# Exploring a nanobody interface with a bacterial STAS/SEC14 domain protein

A tryptophan stands out among the many hydrophobic side chains of this site on the target, a bacterial STAS/SEC14 domain-containing protein. All structures here are computed, and every effect comes from a model's assessment of the interface rather than from measurement.

Target sequence: MKLFENEYVTLSIDENIPCLEWIGKKYMPSEAFKESEEKSLELYLKYKDRHPGMQWFIDASEVGPVSLQDTEWVIENILPQFAAAGLIKEAFVMPTRAIGKITVDNYRSDAGETIEIELFDTTEAAKDWLKS

Starting nanobody: QVQLVESGGGLVQAGGSLRLSCAASRSGVILLVVGWYRQAPGKQRELVADINYDGSTNYADSVKGRFTIARDNAKNTAYLQMNSLKPEDTAVYYCNAELEYGWRVELWGQGTQVTVSS

The predicted pose of the binder on its target:
């Protein structure tokens, strides 16, 4: 069920998981990235009670790099609100990222350990993990 | 926090060599793409060279044959070997890297001065 779309991102719900889907289309300027994160939180809060156990799926495979400052802003301002709302798992798809596990550990640690965060090569693997 | 740490700049006579290094300040961080840019006074910042994680490289025409970019993935460090330096190579050299930190992120170093005297 598609909920939002702009030039940079599509936000939807996969009811079978269930999960909020963040699907990036291309490089995002800082303002667009932050807006997409705020919109994701808004939609999670709106729909979480309709979809018990809803988690977060992110397809970042087509997204260009974001700034370190924006990533830190997400950790400080967005992730705590997701956690307070009941989010437990966040899955990222980043193809050709077999070497990324170590850097995910740093991000997870900086995010405060309340949300499990993992990287995957495929959508199928990510969604299988979100169901478990 | 993750920072890029640059070193190796300085003053050298024309025809000389310098080796710049760029490393992530935090262990466990993997540099995906590392590039060197330079900016001379009154000019726009320009790409000098970059190197992907797979080792493929790109060079500005003005430095081909003189500069070599390389990486040591075990040390998570990239190097710019600058040979046959000319006065027109005088600039502040900036390391730029893409790294993975939950998201794919981009960082810039603070810059290191390279001065080539005639």
């Amino acid at each position: 069920m598609k909920l939002f779309e702009n030039e940079y991102v599509t936000l939807s719900i996969d009811e079978n998981i269930p999960c909020l889907e963040w699907i990036g289309k291309k490089y995002m300027p800082s303002e667009a990235f932050k807006e997409s994160e705020e919109k994701s939180l808004e939609l999670y809060l709106k729909y979480k009670d309709r979809h018990p156990g809803m988690q977060w799926f992110i397809d970042a495979s087509e997204v260009g790099p974001v700034s370190l400052q924006d990533t830190e802003w997400v950790i400080e301002n967005i992730l705590p609100q997701f956690a307070a709302a009941g989010l437990i798992k966040e899955a990222f798809v980043m193809p050709t990222r077999a070497i990324g596990k170590i850097t995910v550990d740093n991000y997870r640690s900086d995010a405060g350990e309340t949300i499990e965060i993992e990287l995957f090569d495929t959508t199928e693997a990510a969604k299988d993990w979100l169901k478990s | 926090q993750v920072q890029l740490v640059e070193s190796g700049g300085g003053l050298v006579q024309a025809g000389g060599s310098l080796r710049l290094s760029c490393a992530a300040s935090r262990s466990g961080v993997i540099l995906l793409v590392v590039g060197w840019y330079r900016q001379a006074p009154g000019k726009q910042r320009e790409l000098v060279a970059d190197i992907n994680y797979d080792g493929s490289t790109n060079y500005a025409d003005s430095v081909k044959g003189r500069f070599t970019i390389a990486r040591d993935n075990a040390k998570n460090t990239a190097y710019l070997q600058m040979n046959s330096l000319k006065p027109e190579d005088t600039a502040v050299y900036y390391c730029n890297a893409e790294l993975e930190y939950g998201w794919r992120v981009e960082l810039w170093g603070q810059g290191t001065q390279v001065t080539v005297s005639s």

Numbering runs sequentially along each chain, without an antibody scheme. At the start, the binder's CDR3 loop makes most of the contacts. Its W103 lies among target W22, F33, I58, A60, V66 and F92, while its R104 and E106 form backbone hydrogen bonds with target V66. CDR1 and CDR2 lean on target I99.

## V29K and G102W

With these substitutions, the binder is predicted to hold the target far more loosely. Binder V29 in CDR1 only grazes target N106, and G102 in CDR3 sits near target F92, Y107 and L119. The mutant cannot be placed reliably. Tryptophan may crowd the glycine's space, but either change could be responsible. The starting design remains the running best.

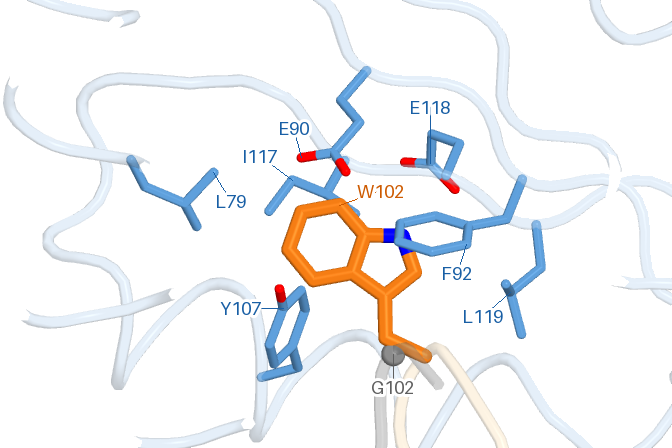
G102W laid onto the earlier pose near target F92, Y107 and L119, with the old side chain gray, the new one orange and target residues blue. Here and below, any dashes link polar atoms that lie close in one sampled model; the text counts only contacts that most of the models share.

## W103R and R104W

This mutant's affinity is estimated to be higher than that of the running best. The pose shifts, and binder R103 keeps the tryptophan's contacts with target F33 and F92 while reaching W56 and V74 and forming salt bridges with E37 and E90. Arginine's long stem and charged tip plausibly suit this part oily, part acidic pocket.

Binder W104 preserves the backbone bond to target V66 and adds contact with M94 and P95. Both substitutions are carried forward and share the credit.

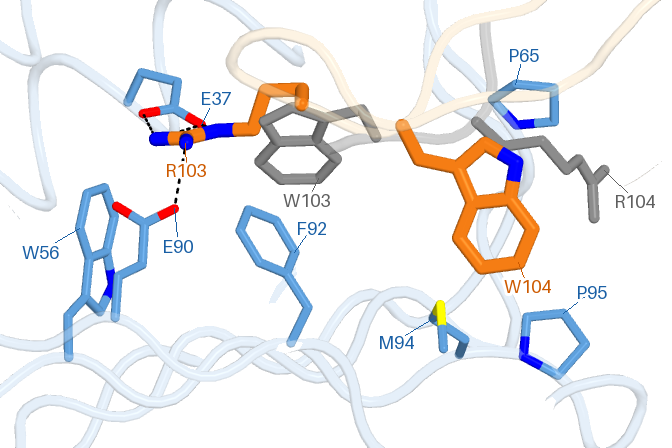
W103R and R104W among target E37, W56, E90, F92, M94 and P95.

## R26S and Y101F

If these substitutions were made, binding would probably be severely compromised. In CDR1, binder R26 now only brushes target D105, and serine finds no stable partner. Binder F101 retains tyrosine's contacts with target L68 and I75 and its backbone bond to T71. Such small differences do not explain the drop, and the pair is discarded.

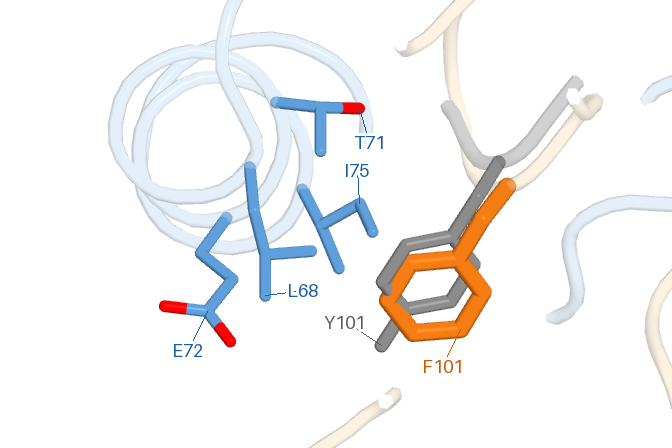
Y101F beside target L68, T71, E72 and I75.

## V33Q and G102M

This mutant is classed as strongly affinity-reducing in the prediction and is not kept. In CDR1, glutamine loosens the contact that binder V33 makes with target R97. Binder M102 rests against target I75, but its neighbor Y101 loses both I75 and the backbone bond to target T71. Methionine may be displacing that neighbor, though V33Q could also contribute.

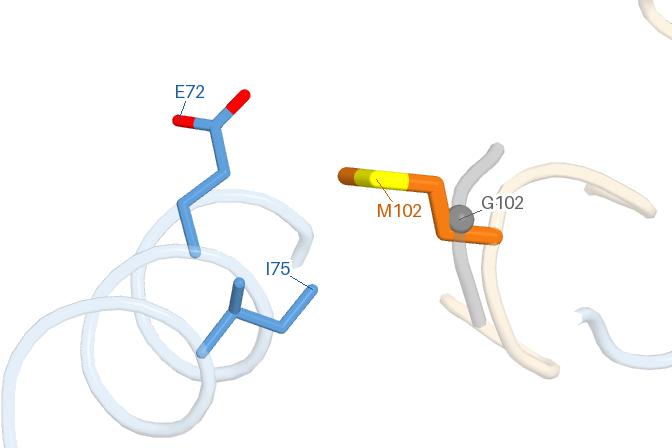
G102M near target E72 and I75, with the old binder laid onto the new pose.

## Y101F

What Y101F produces on its own is weaker predicted binding, so tyrosine stays. The residue still meets target L68, T71 and I75. Elsewhere, binder V105 loses target S67, and binder S56 gains a hydrogen bond to target R97. Tyrosine's hydroxyl appears to matter, but the contacts do not show why.

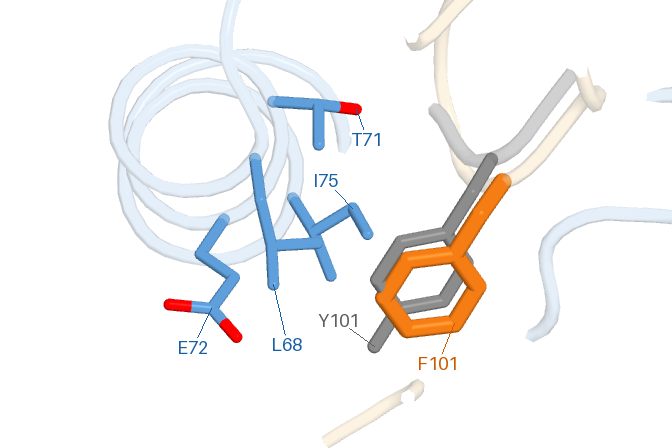
Y101F with target L68, T71, E72 and I75.

## G28V and L107T

The expectation is that this pair greatly weakens binding. Binder G28 in CDR1 lies at the edge of target D105, whereas valine makes no lasting contact. Binder T107 still touches target L68, though threonine offers less hydrophobic surface than leucine. The pose shifts, and binder Y101 loses its contact with target I75 and its bond to T71. Either substitution might cause the movement, and neither is kept.

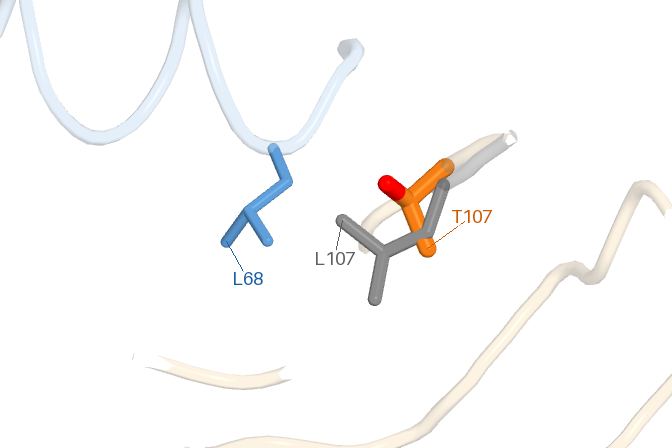
L107T beside target L68, with the old binder laid onto the new pose.

## V105S and L107V

Once these substitutions are in place, the modelled binder holds the target more loosely. Binder V105 touches target S67, L68 and T71; serine keeps L68 and hydrogen-bonds to T71. Binder V107 also stays against target L68. However, binder Y101 and R103 lose their backbone bonds to target T71, suggesting that the smaller side chains seat the loop less well. The running best stands.

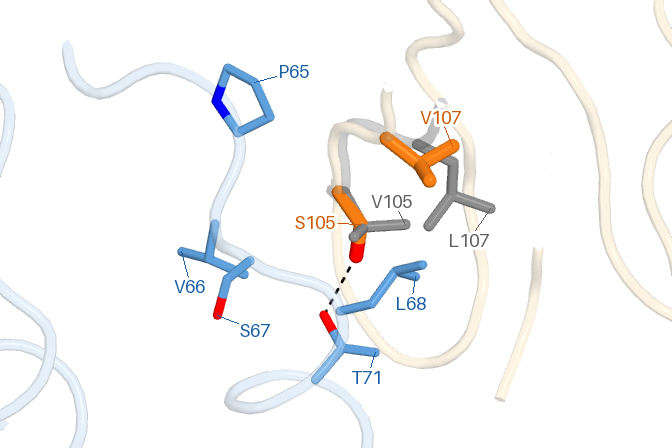
V105S and L107V near target S67, L68 and T71.

## Y53L and R103Y

Affinity is estimated to be far below that of the running best, and the pair is dropped. Binder Y53 in CDR2 normally lies against target I102, while R103 pairs with target E37 and E90. Losing those salt bridges is a plausible cause, but no trustworthy pose emerges, and Y53L may share the blame.

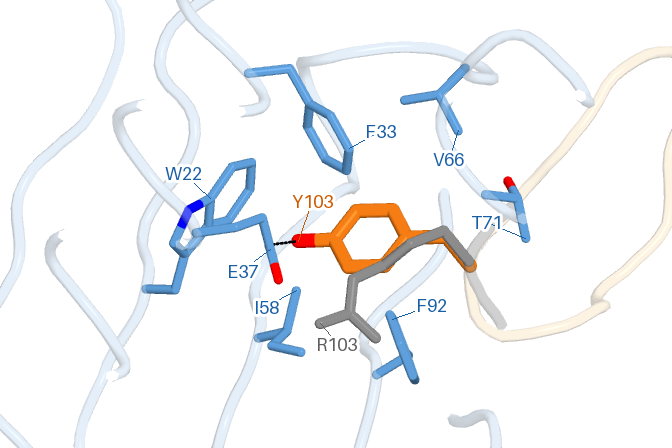
R103Y among target W22, F33, E37 and F92.

## R103K

If R103K were made, binding would probably suffer badly, so arginine stays. The mutant's placement is too uncertain to read contacts from. Because lysine is also positive, charge alone appears insufficient. Arginine's longer reach and flat, branched tip may be what let it engage target E37 and E90 together.

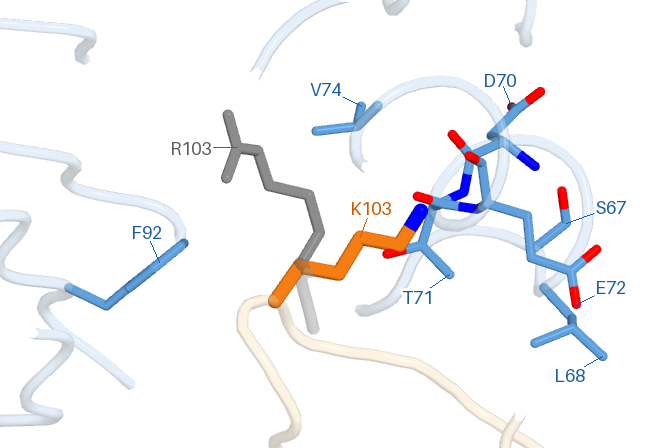
R103K laid onto the earlier pose near target T71, V74 and F92.

## E100F

The prediction classes this mutant as affinity-enhancing. Binder E100 holds a charged group beside hydrophobic target V104 and L119. Phenylalanine keeps both contacts and adds target strand residues F92 and I117. The ring likely covers this oily patch better and avoids the cost of stripping water from a carboxylate. E100F joins the running best.

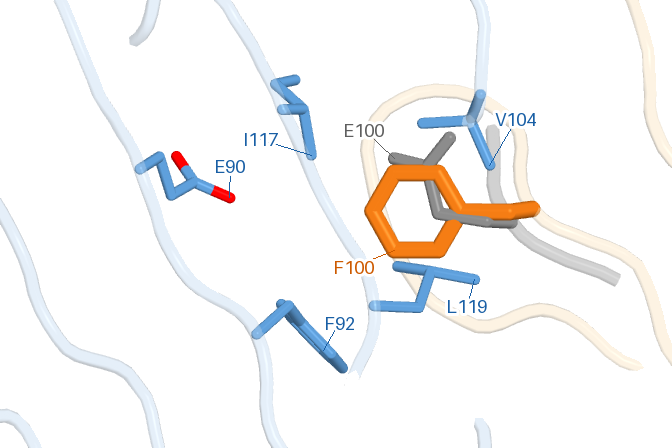
E100F among target F92, V104, I117 and L119.

## G102D and R103T

What this pair produces is much weaker computed binding, and it is set aside. Binder D102 presses against target I75, which glycine only skims, and brings negative charge close to target E90. Binder T103 touches target V66 and hydrogen-bonds to T71, but forfeits arginine's salt bridges. Added repulsion and lost attraction may both contribute.

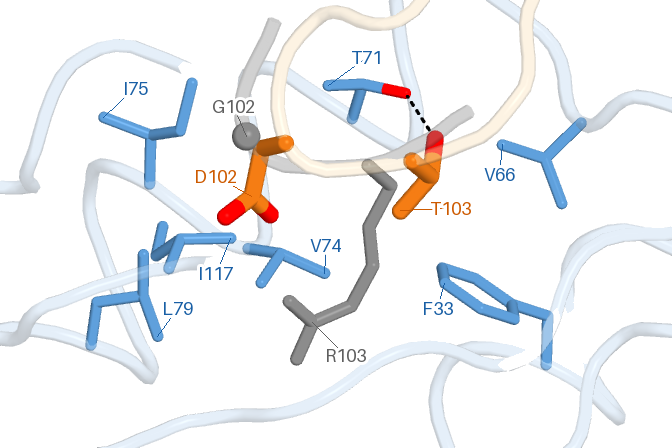
G102D and R103T near target V66, T71, V74 and I75.

## W104E and V105T

These substitutions are expected to weaken binding sharply and are not adopted. Binder W104 spreads across target A60, G64, P65, F92, M94 and P95, while V105 meets target L68 and T71. The mutant has no dependable pose. Trading a broad ring for a charged side chain may be costly here, but the two changes are not separated.

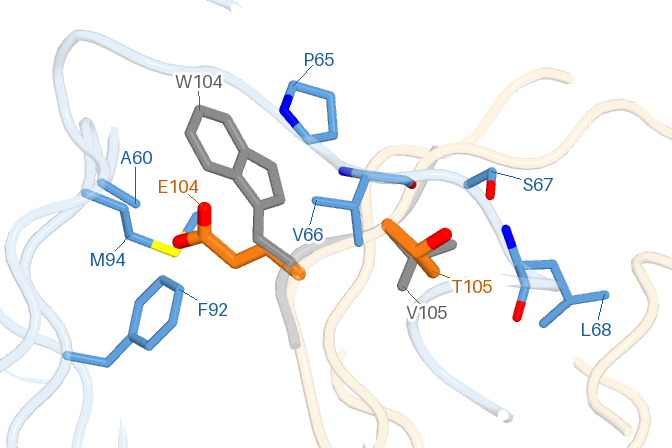
W104E and V105T laid onto the earlier pose near target P65, L68, F92 and M94.

## R103H and E106W

With this pair, the binder is predicted to grip far more loosely, leaving the running best unchanged. Binder H103 touches target F33, V66 and F92 without arginine's salt bridges. Binder W106 simply meets target P65, as glutamate does. The shorter, mostly neutral histidine seems the likelier cause, although it is not tested alone.

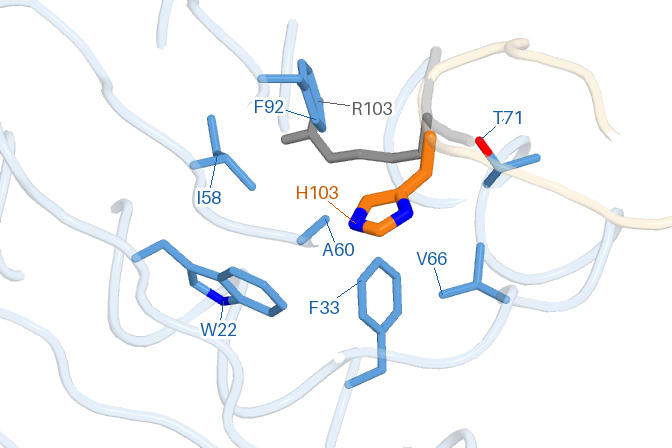
R103H among target F33, V66, T71 and F92.

## R103W and W104E

This mutant's estimated affinity is close to that of the running best, which is retained. Binder W103 gives up the salt bridges but lies among target W22, F33, I58, A60, V66, V74 and F92, and hydrogen-bonds to E37. Binder E104 covers less surface than tryptophan, yet keeps target P65, M94 and the backbone bond to V66. A well-filled pocket may offset the losses, which suggests that positions 103 and 104 should be judged together.

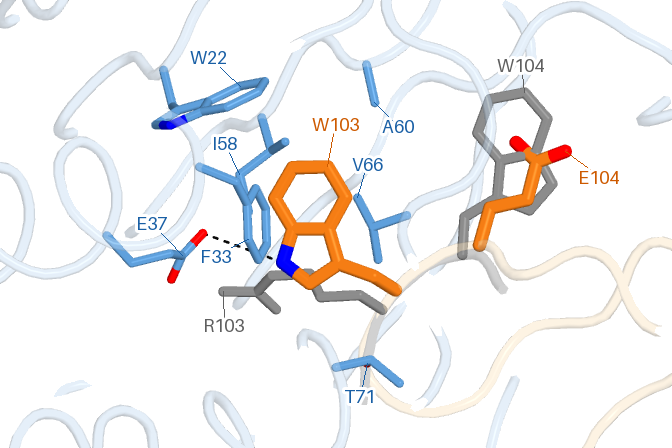
R103W and W104E with target W22, F33, E37, I58 and V66.

## N52P

If N52P were made, binding would probably be about the same. Binder N52 in CDR2 rests against target R97, and proline reaches it only faintly. That contact seems to contribute little in this design, and asparagine stays.

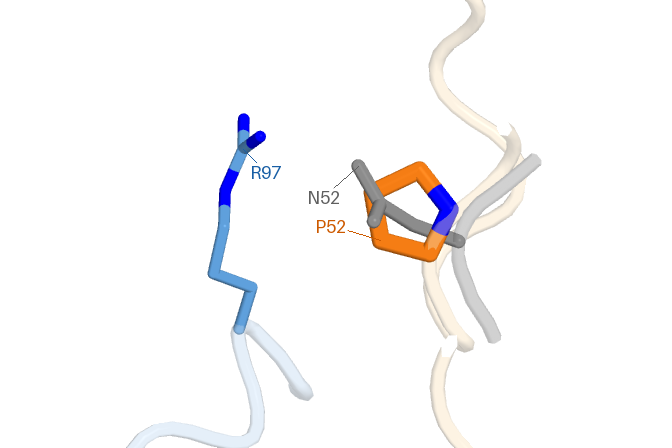
N52P beside target R97.

## D54G and V105T

This mutant is computed to be affinity-enhancing. In CDR2, binder D54 only skirts target R97 and A98, whereas glycine forms a backbone hydrogen bond with target I99, perhaps because its flexibility permits a closer approach. Binder T105 keeps valine's branched shape and its contacts with target L68 and T71, adding a hydrogen bond to T71. Binder R26 also regains the salt bridge to target D110 seen in the starting design. Both substitutions are kept, with their separate contributions unknown.

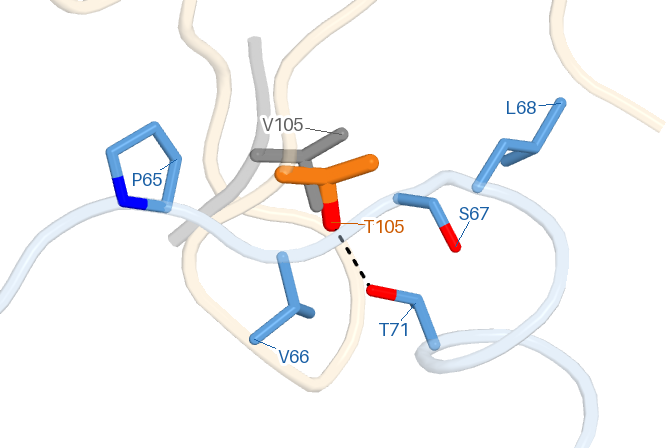
V105T beside target S67, L68 and T71.

## The resulting design

The best design overall carries D54G, E100F, W103R, R104W and V105T. It is predicted to bind far better than the start, with a confidently modelled interface.

Final sequence: QVQLVESGGGLVQAGGSLRLSCAASRSGVILLVVGWYRQAPGKQRELVADINYGGSTNYADSVKGRFTIARDNAKNTAYLQMNSLKPEDTAVYYCNAELFYGRWTELWGQGTQVTVSS

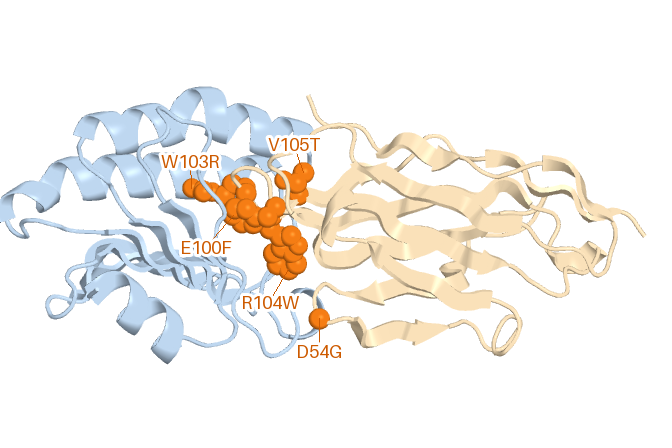
The final complex, with the target pale blue, the binder pale orange and side chains that differ from the start as orange spheres.

## What this target wants from a binder

The predictions favor an interface carried by CDR3. Binder position 103 suits arginine, which reaches target E37 and E90 within an aromatic pocket; tryptophan does comparably when paired with E104. Around R103, the favored binder residues are phenylalanine at 100 for the hydrophobic strand patch, tyrosine at 101 beside target L68 and I75, and tryptophan at 104 over target P65 and M94, with its backbone bonded to V66. Binder G54 and T105 are favored together, adding hydrogen bonds to target I99 and T71.

The predictions argue directly against lysine at binder position 103 and phenylalanine at 101. On evidence from paired substitutions only, they also discourage tyrosine, threonine or histidine at 103, bulky or acidic replacements for G102, and smaller side chains in place of L107.